# Mutating a minibinder against a plasmid stabilization protein

The target is a plasmid stabilization protein from Campylobacterota, possibly just one domain of it. The site considered here spans parts of its helices, strands and loops and mixes hydrophobic with polar side chains.

Target sequence: MYSIKYTELAKQDLFELFEKIAQDKPTVAVEYINKLEKHIELLEENPLLGIECKNKNIKKDCRILIYEYYLLFYKFKNNEVLIIRVINSKVNYKKQL

Starting minibinder, 87 residues: NEEIEELKKEFLELLDEMSLETAAEVIKEIYKEFGIENVDVDANPEFAKVQAQLIIFLVVDGDYGEEEIEAMKKMVEIAKEVAKRRQ

Computed backbone of the complex, before any changes:
């Protein structure tokens, strides 16, 4: 199995997502983050599961996994998965990369 | 757009009714149809549903037009053809 690490921006993205949901329904926020992290954990067994960022005309060397409306941008190198960003697909996510 | 959403629903329901091995074949055929490279579907058939959502995102991100609807129709057609072939 491959290790998963998060950039500081990815941790901030997850925290902001949690806070946004938790303002209204804290229990829902906890459940959502748990499900999103469980989805990310699929990369422990299959780090190439996501599509390459070039398929969305993003020049960055990365891959994209999706959970509902959230894009999980990551890299796989040196047998390690690095989560770069967690961005809502309905905003201009290319601008935030 | 009701048509694109019905096509997405039909595609996902077809995959849900398939064996994991058949669903993986569907995904591989769709990747071939759309020229998508470097996707590891063979490693674990359980990932077919995840791959299906990624393909839908790739094909139908943003505004919907005739091209996107036709692409979804091709995906549904491929799913039905592979399912028939593997009976």
């Amino acid at each position: 199995m491959y290790s998963i690490k998060y950039t500081e921006l990815a941790k901030q993205d997850l925290f902001e997502l949690f806070e946004k949901i938790a303002q209204d329904k804290p229990t829902v926020a906890v459940e959502y983050i748990n499900k999103l992290e469980k989805h990310i954990e699929l990369l422990e067994e299959n780090p190439l599961l996501g599509i390459e960022c070039k398929n969305k005309n993003i020049k960055k060397d990365c891959r994209i996994l999706i959970y509902e409306y959230y894009l999980l941008f990551y890299k796989f190198k040196n047998n390690e998965v690095l989560i770069i960003r967690v961005i809502n697909s309905k905003v201009n996510y290319k601008k935030q990369l | 757009n009701e048509e694109i959403e019905e096509l997405k629903k039909e595609f996902l329901e077809l995959l849900d009714e398939m064996s994991l091995e058949t669903a993986a074949e569907v995904i591989k055929e769709i990747y071939k149809e759309f020229g998508i490279e470097n996707v590891d579907v063979d490693a674990n058939p359980e990932f077919a549903k995840v791959q299906a959502q990624l393909i839908i995102f790739l094909v139908v991100d943003g505004d919907y037009g005739e091209e996107e609807i036709e692409a979804m129709k091709k995906m549904v057609e491929i799913a039905k053809e592979v399912a028939k072939r593997r009976q």

All structures and outcomes here are computed, so experiments might tell a different story. Every mutation is in the binder. Each mutant is built on and compared with the template, the best design so far, and its mutations are dropped unless it becomes the new template.

## Asn38 to Gln, Asp40 to Gln, Leu58 to Asn

If the binder carried these mutations, would its predicted binding get stronger? No, it would weaken instead. Positions 38 and 40 lie in a loop and 58 in helix 3. Neither this mutant nor the starting design can be placed reliably on the target, so contacts offer no explanation.

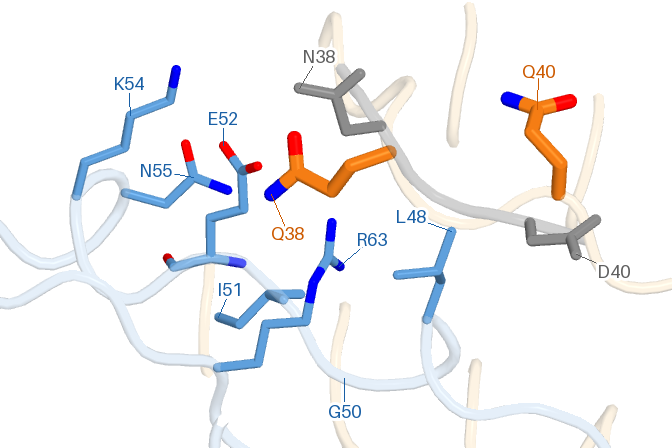
Asn38 to Gln and Asp40 to Gln near target Leu48, Ile51 and Arg63, with old side chains gray, new ones orange and target residues blue. Each close-up shows one of several predicted models, with close polar atoms joined by dashes; the text counts only contacts that most of the models share.

## Asp40 to Leu

Is this mutant predicted to bind worse than the template? No, it is far better, and it becomes the template. The binder now takes a definite position, with Leu40 against the target's Ile51. Pairing these hydrophobic side chains may help anchor the loop in this sequence.

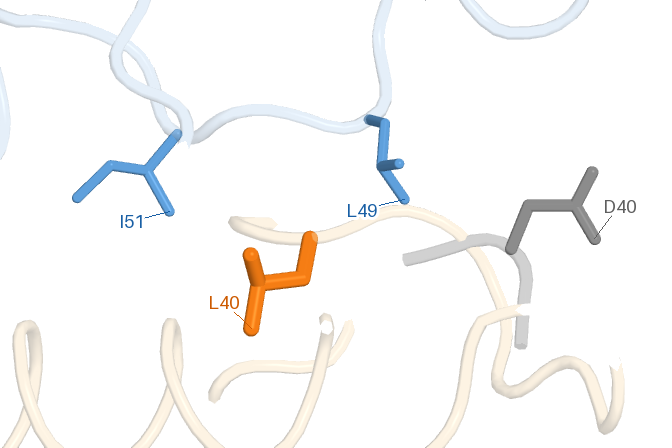
Asp40 to Leu, with target Leu49 and Ile51.

## Phe57 to Tyr

Assuming this mutant were built, would it beat the template? Probably not; it is predicted to fall far short. Phe57, in helix 3, nestles among the target's Ile51, Lys56, Ile64, Ile66, Leu71 and Tyr93. Tyrosine adds only a hydroxyl, yet the binding position becomes uncertain, and the contacts do not reveal why.

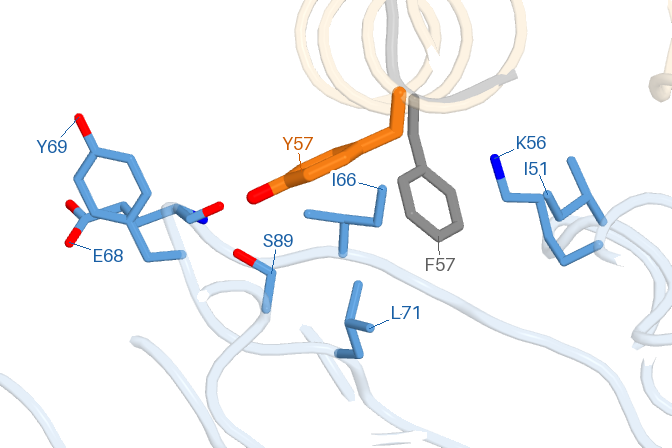
Phe57 to Tyr, overlaid near target Lys56, Ile66 and Leu71.

## Leu40 to Asp, Phe57 to Tyr, Val60 to Leu

Does this combination help or hurt predicted binding? It hurts. Asp40 gives up the target's Ile51 for hydrogen bonds to its Asn46 and Leu48. Tyr57 also leaves Ile51 but hydrogen-bonds to the target's Tyr93. Loop position 60 makes no lasting contact with either side chain. These trades do not clearly account for the decline.

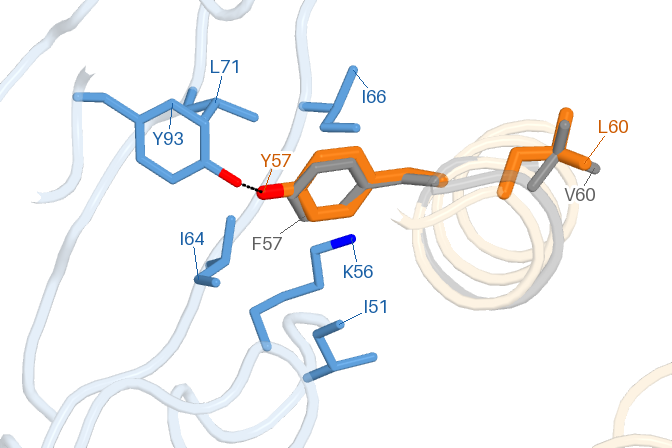
Phe57 to Tyr and Val60 to Leu, with target Ile51, Lys56 and Tyr93.

## Val39 to Tyr, Phe57 to Lys, Asp61 to Asn

Are these mutations likely to strengthen binding? No, they are predicted to weaken it greatly, leaving no dependable placement. Val39 only grazes the target's Asn55. Lys57 would bring a charge into a mostly hydrophobic patch, and neutral Asn61 cannot keep the loop's salt bridge to the target's Lys56. Either could be costly.

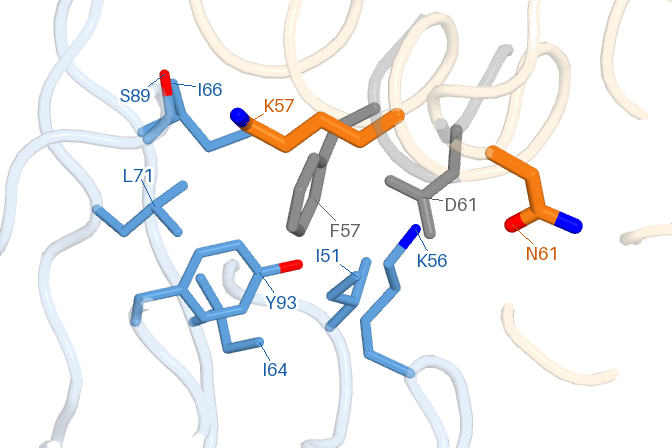
Phe57 to Lys and Asp61 to Asn, overlaid near target Lys56, Ile66 and Tyr93.

## Leu40 to Asp, Ile55 to Val, Phe57 to Tyr

Do these mutations disrupt the modelled association? No, they strongly promote it, and all three enter the template. Asp40 trades the target's Ile51 for hydrogen bonds to its Asn46 and the Leu48 backbone. Tyr57 keeps phenylalanine's packing and adds a hydrogen bond to the target's Tyr93. Elsewhere, binder Tyr31 reaches target Ile51, Ile36 meets Asn55, and Asn38 forms a backbone hydrogen bond with Arg63.

Position 55, in helix 3, has no stable target contact before or after. This mutant differs from the earlier one with Asp40 and Tyr57 only at 55 and 60, so residues outside the interface apparently matter, perhaps by adjusting the binder's shape.

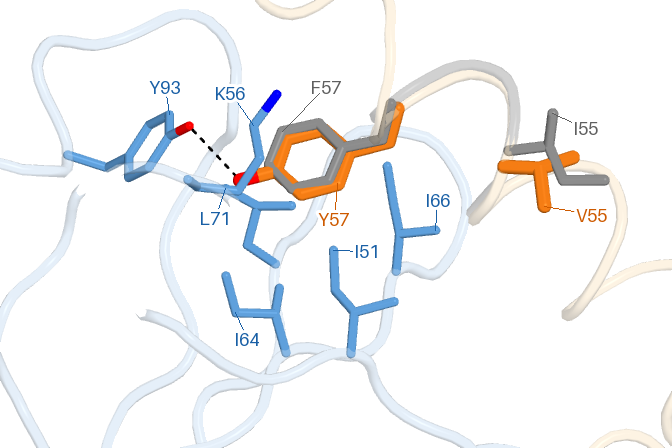
Phe57 to Tyr and Ile55 to Val, with target Ile51, Lys56 and Tyr93.

## Val39 to Met, Asn44 to Arg, Tyr57 to Ile

With these mutations, would predicted binding get stronger? No, it would weaken sharply, with no clear binding position. In the loop, Val39 merely brushes the target and Asn44 has no regular partner. Isoleucine is hydrophobic, but it may not fill the space occupied by Tyr57's broad ring.

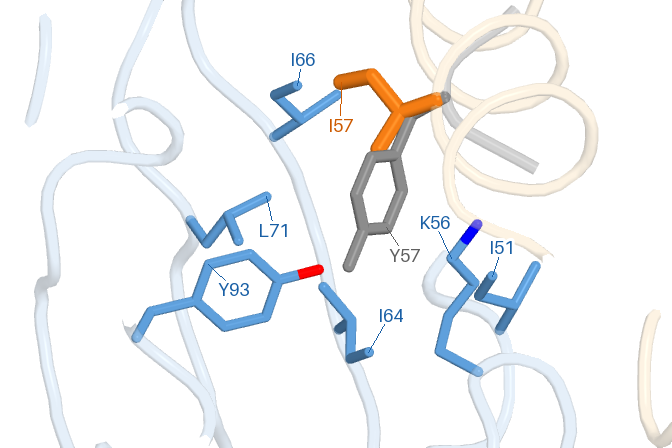
Tyr57 to Ile, overlaid near target Ile64, Ile66 and Leu71.

## Tyr31 to Thr, Glu46 to Ile, Leu54 to Val

Is this mutant predicted to bind worse than the template? Yes, much worse, and its placement is uncertain. Tyr31 in helix 2 rests on the target's Ile51, while Leu54 in helix 3 lies against its Gly50, Ile51, Leu65 and Ile66. Shortening both probably sacrifices packing. Removing loop residue Glu46's like charge near the target's Glu45 does not make up the difference.

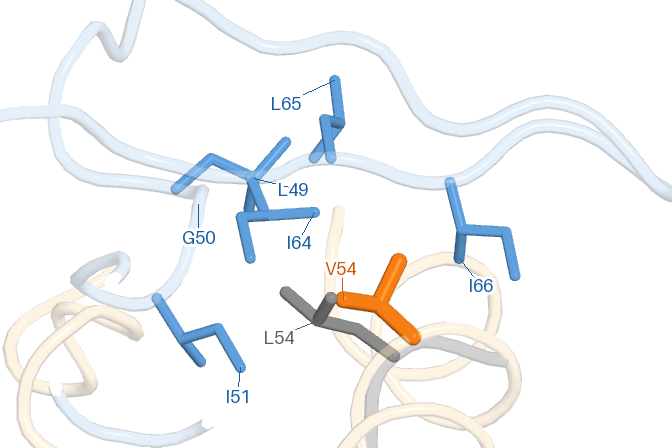
Leu54 to Val, overlaid near target Ile51, Leu65 and Ile66.

## Glu46 to Val, Val50 to His, Asp61 to His

Would this mutant beat the template? Probably not; it is predicted to fall far short and finds no reliable position. Val50, in helix 3, packs against the target's His39, Leu49 and Leu65, where a larger, polar ring may fit poorly. His61 gives up the negative charge facing the target's Lys56. Again, removing Glu46 brings no rescue.

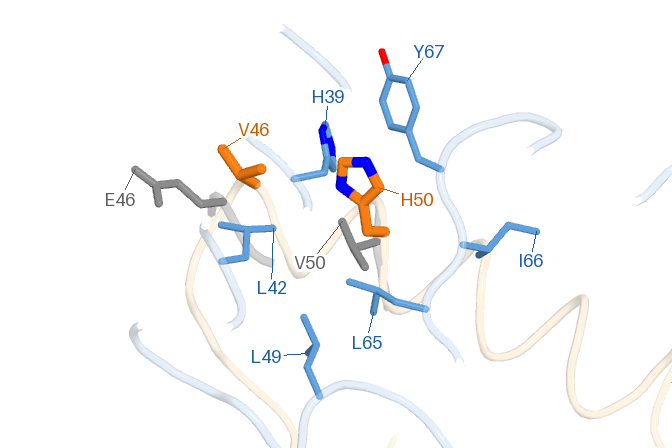
Val50 to His and Glu46 to Val, overlaid near target His39, Leu49 and Leu65.

## Ile36 to Val, Gln51 to Glu, Leu54 to Met

Do these mutations help or hurt predicted binding? They hurt badly, and the placement becomes doubtful. Loop residue Ile36 touches the target's Asn55, and Gln51 in helix 3 touches its Leu49. A shorter side chain at 36, a charge beside that leucine, or a flexible methionine at the closely packed position 54 could each contribute.

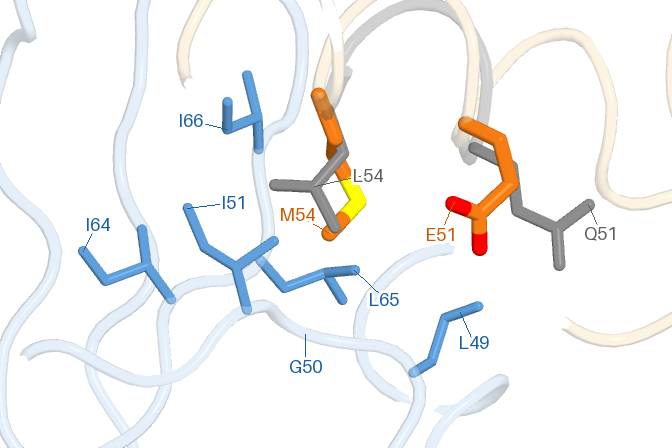
Leu54 to Met and Gln51 to Glu, with target Leu49, Ile51 and Ile66.

## Leu20 to Asp, Leu54 to Ala, Tyr57 to Phe

Is this set likely to strengthen binding? No, a large drop is predicted. Ala54 only skims the target's Ile51 and Ile66, probably leaving a gap where leucine packed. Phe57 keeps most ring contacts but loses Ile51 and the hydrogen bond to the target's Tyr93. Position 20 has no lasting target contact, though aspartate could unsettle helix 2.

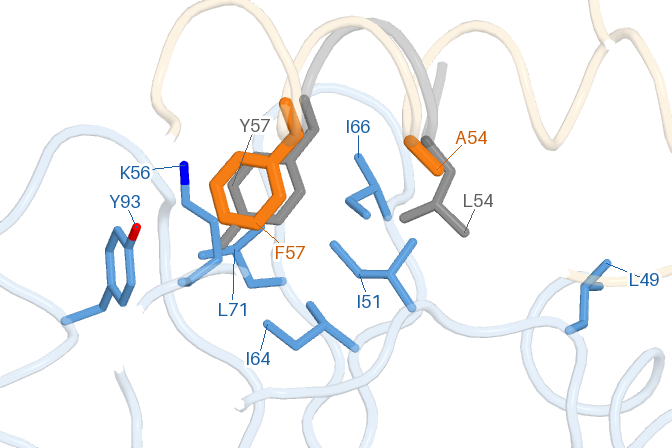
Tyr57 to Phe and Leu54 to Ala, with target Ile51, Ile66 and Tyr93.

## Asn44 to Ser, Leu54 to Val, Tyr57 to His

Do these mutations disrupt the modelled association? Yes, severely, and no trustworthy placement remains. Asn44 has no regular contact to lose. Valine is shorter than leucine, and histidine is smaller and more polar than tyrosine, so both may cover the target's Ile51 and Ile66 less well.

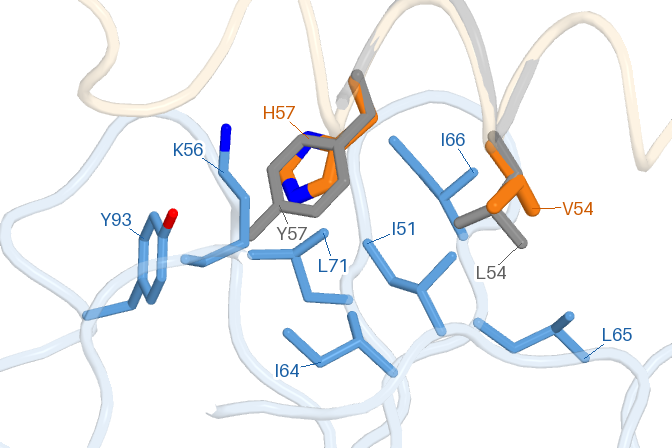
Tyr57 to His and Leu54 to Val, overlaid near target Ile51, Ile66 and Leu71.

## Asp61 to Ser

If the binder carried Ser61, would predicted binding get stronger? No, it would weaken greatly. Asp61 packs against the target's Lys56 and Tyr93, forming a salt bridge with the first and a hydrogen bond with the second. Serine keeps none of this. The binder shifts, and its Leu58 loses a backbone hydrogen bond with Lys56. This lone mutation suggests that the carboxylate secures the end of helix 3 to the target.

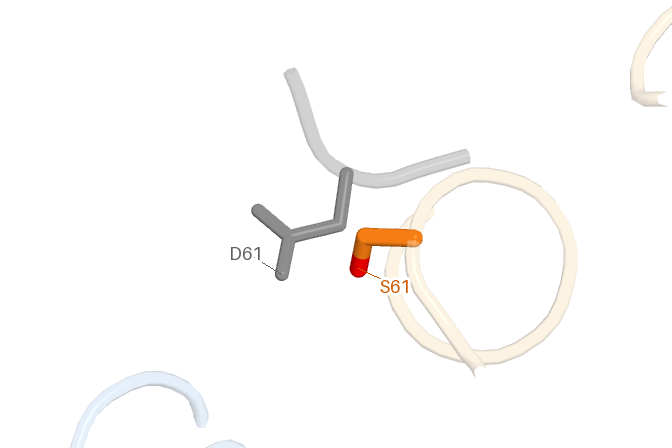
Asp61 to Ser, overlaid, with no target residue near enough to draw.

## Glu37 to Met, Phe47 to Arg, Leu58 to Gln

Is this mutant expected to bind worse than the template? Yes, far worse, with no settled position. Phe47, in helix 3, lies on the target's Leu42, Asn46 and Leu49, and charged arginine probably suits those leucines poorly. Loop residue Glu37 only grazes the target's Glu52, and Leu58 interacts through a backbone hydrogen bond, so their roles are less clear.

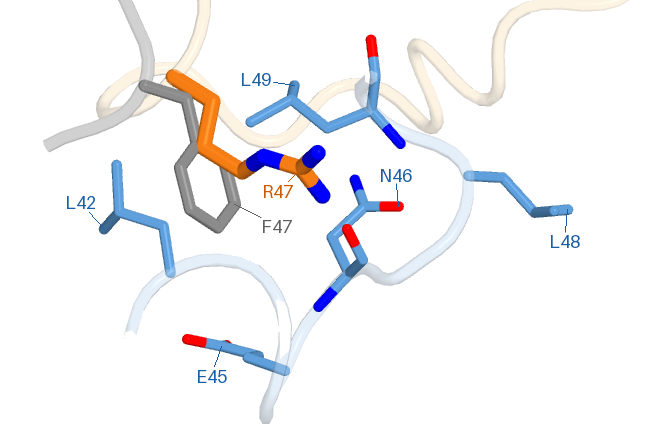
Phe47 to Arg, overlaid near target Leu42, Asn46 and Leu49.

## Phe47 to Val, Asp63 to Glu, Met75 to Leu

Would this mutant beat the template in predicted binding? Most likely, yes, and it becomes the template. Val47 lets go of the target's Asn46 but still packs on its Leu42 and Leu49, so a small hydrophobic side chain seems sufficient. Loop position 63 and position 75 in helix 4 make no persistent target contacts. The gain cannot be assigned to any one mutation.

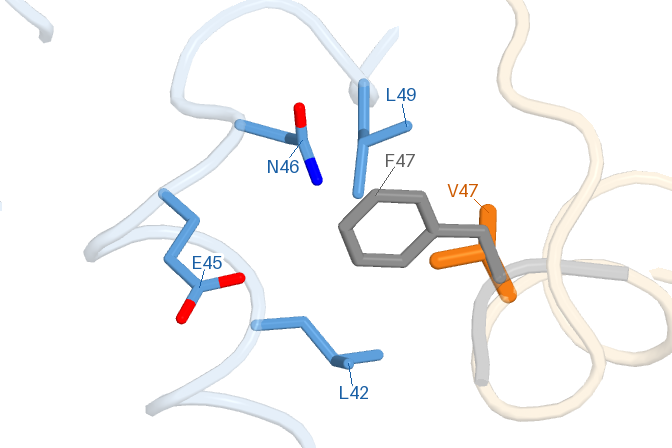
Phe47 to Val, with target Leu42, Asn46 and Leu49.

## Gln51 to Asn, Tyr57 to Thr, Leu58 to Ile

Do these mutations help or hurt predicted binding? They hurt greatly, leaving the binder's position unresolved. Gln51 now has only slight contact with the target's Leu49, and Leu58 to Ile is a modest change. The likeliest cause is threonine, too small to span the target's Ile64, Ile66 and Leu71 as Tyr57 does.

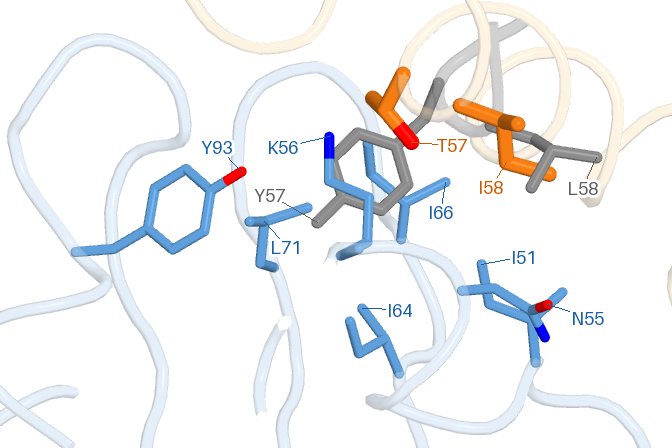
Tyr57 to Thr and Leu58 to Ile, with target Lys56, Ile66 and Leu71.

## Ile36 to Gln, Gln53 to Trp, Leu54 to Trp

Are these mutations likely to strengthen binding? No, they are predicted to weaken it greatly. Trp54 keeps the target's Ile66 but exchanges Gly50, Ile51 and Leu65 for Leu71 and Ser89. Gln36 moves from the target's Asn55 to its Ile51 and Glu52, and Trp53 loses glutamine's faint contacts. The binder shifts, pulling Tyr57 off the target's Lys56 and Ile64. Added bulk may be forcing helix 3 out of place.

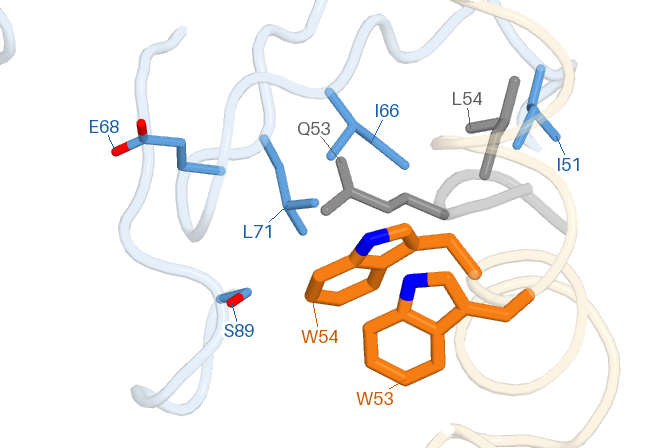
Leu54 to Trp and Gln53 to Trp, overlaid near target Ile66, Leu71 and Ser89.

## Ile36 to Thr, Val47 to Met, Tyr57 to Asp

Does this combination disrupt the modelled association? Yes, heavily, and the binder cannot be placed with confidence. Asp57 would put a short, charged side chain where a ring covers hydrophobic target residues, probably the main cost. Thr36 and Met47 also alter side chains that touch the target's Asn55 and its Leu42 and Leu49, respectively.

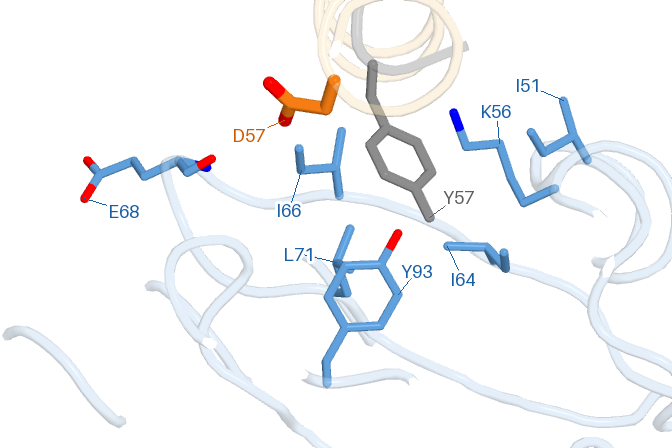
Tyr57 to Asp, overlaid near target Ile64, Ile66 and Leu71.

## Tyr57 to Phe

If the binder carried Phe57, would predicted binding get stronger? No, it would stay about the same, and the template keeps tyrosine. Phenylalanine preserves the packing on the target's Lys56, Ile64, Ile66, Leu71 and Tyr93 and the backbone hydrogen bond with Lys56, losing the hydrogen bond to Tyr93. The ring thus seems to matter more than the hydroxyl. This also points toward Ala54 or Asp20 in the earlier mutant that carried Phe57.

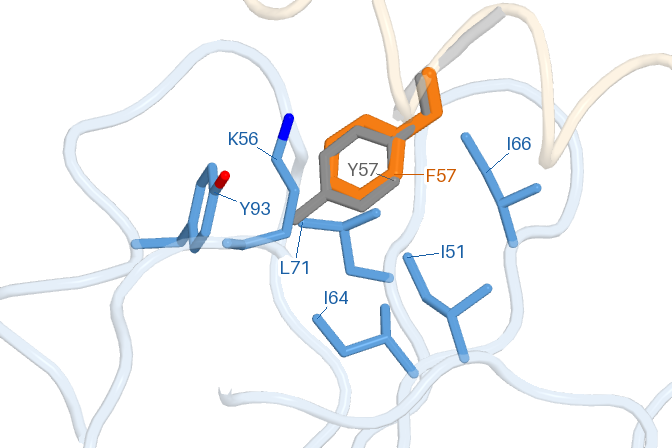
Tyr57 to Phe, with target Lys56, Ile66 and Tyr93.

## The resulting design

The best design carries Phe47 to Val, Ile55 to Val, Phe57 to Tyr, Asp63 to Glu and Met75 to Leu, with position 40 back to aspartate. It is predicted to bind far better than the start, and its interface is modelled with confidence.

Final sequence: NEEIEELKKEFLELLDEMSLETAAEVIKEIYKEFGIENVDVDANPEVAKVQAQLVIYLVVDGEYGEEEIEAMKKLVEIAKEVAKRRQ

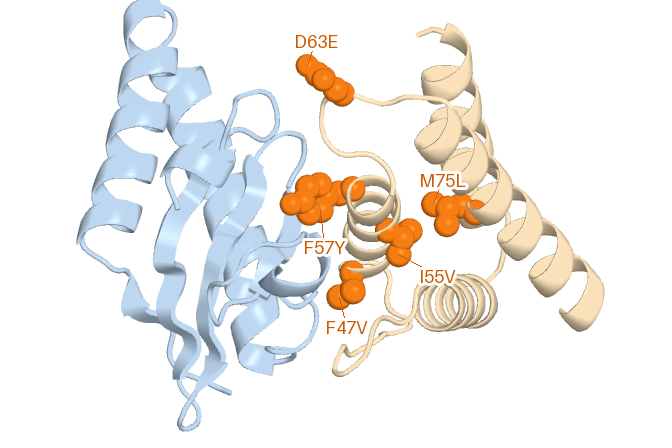
The whole final complex, with the target pale blue, the binder pale orange and side chains that differ from the start as orange spheres.

## What this target wants from a binder

The predictions favor a hydrophobic face on helix 3. Binder position 57 takes tyrosine or phenylalanine against the target's Ile64, Ile66 and Leu71. Leucine at 54 covers the target's Gly50, Ile51, Leu65 and Ile66, while valines at 47 and 50 meet its Leu42 and Leu49, and its His39 and Leu65.

Around that face, they favor aspartate at 61, paired with the target's Lys56 and Tyr93, the interaction best supported by a single mutation. The binder's Tyr31 and Ile36 add packing, and its Asn38, Asp40 and Asp42 hydrogen-bond with the target's Arg63, Leu48 and Asn46, respectively.

The predictions discourage losing the charge at 61, replacing tyrosine or phenylalanine at 57 with smaller or charged residues, reshaping Leu54, and putting polar bulk at 47 or 50. Apart from position 61, these warnings come from combined mutations and remain inferences. Context matters too: Tyr57 fares poorly beside Leu40 but well with Asp40 and Val55, so a mutation is best judged in the sequence that will carry it.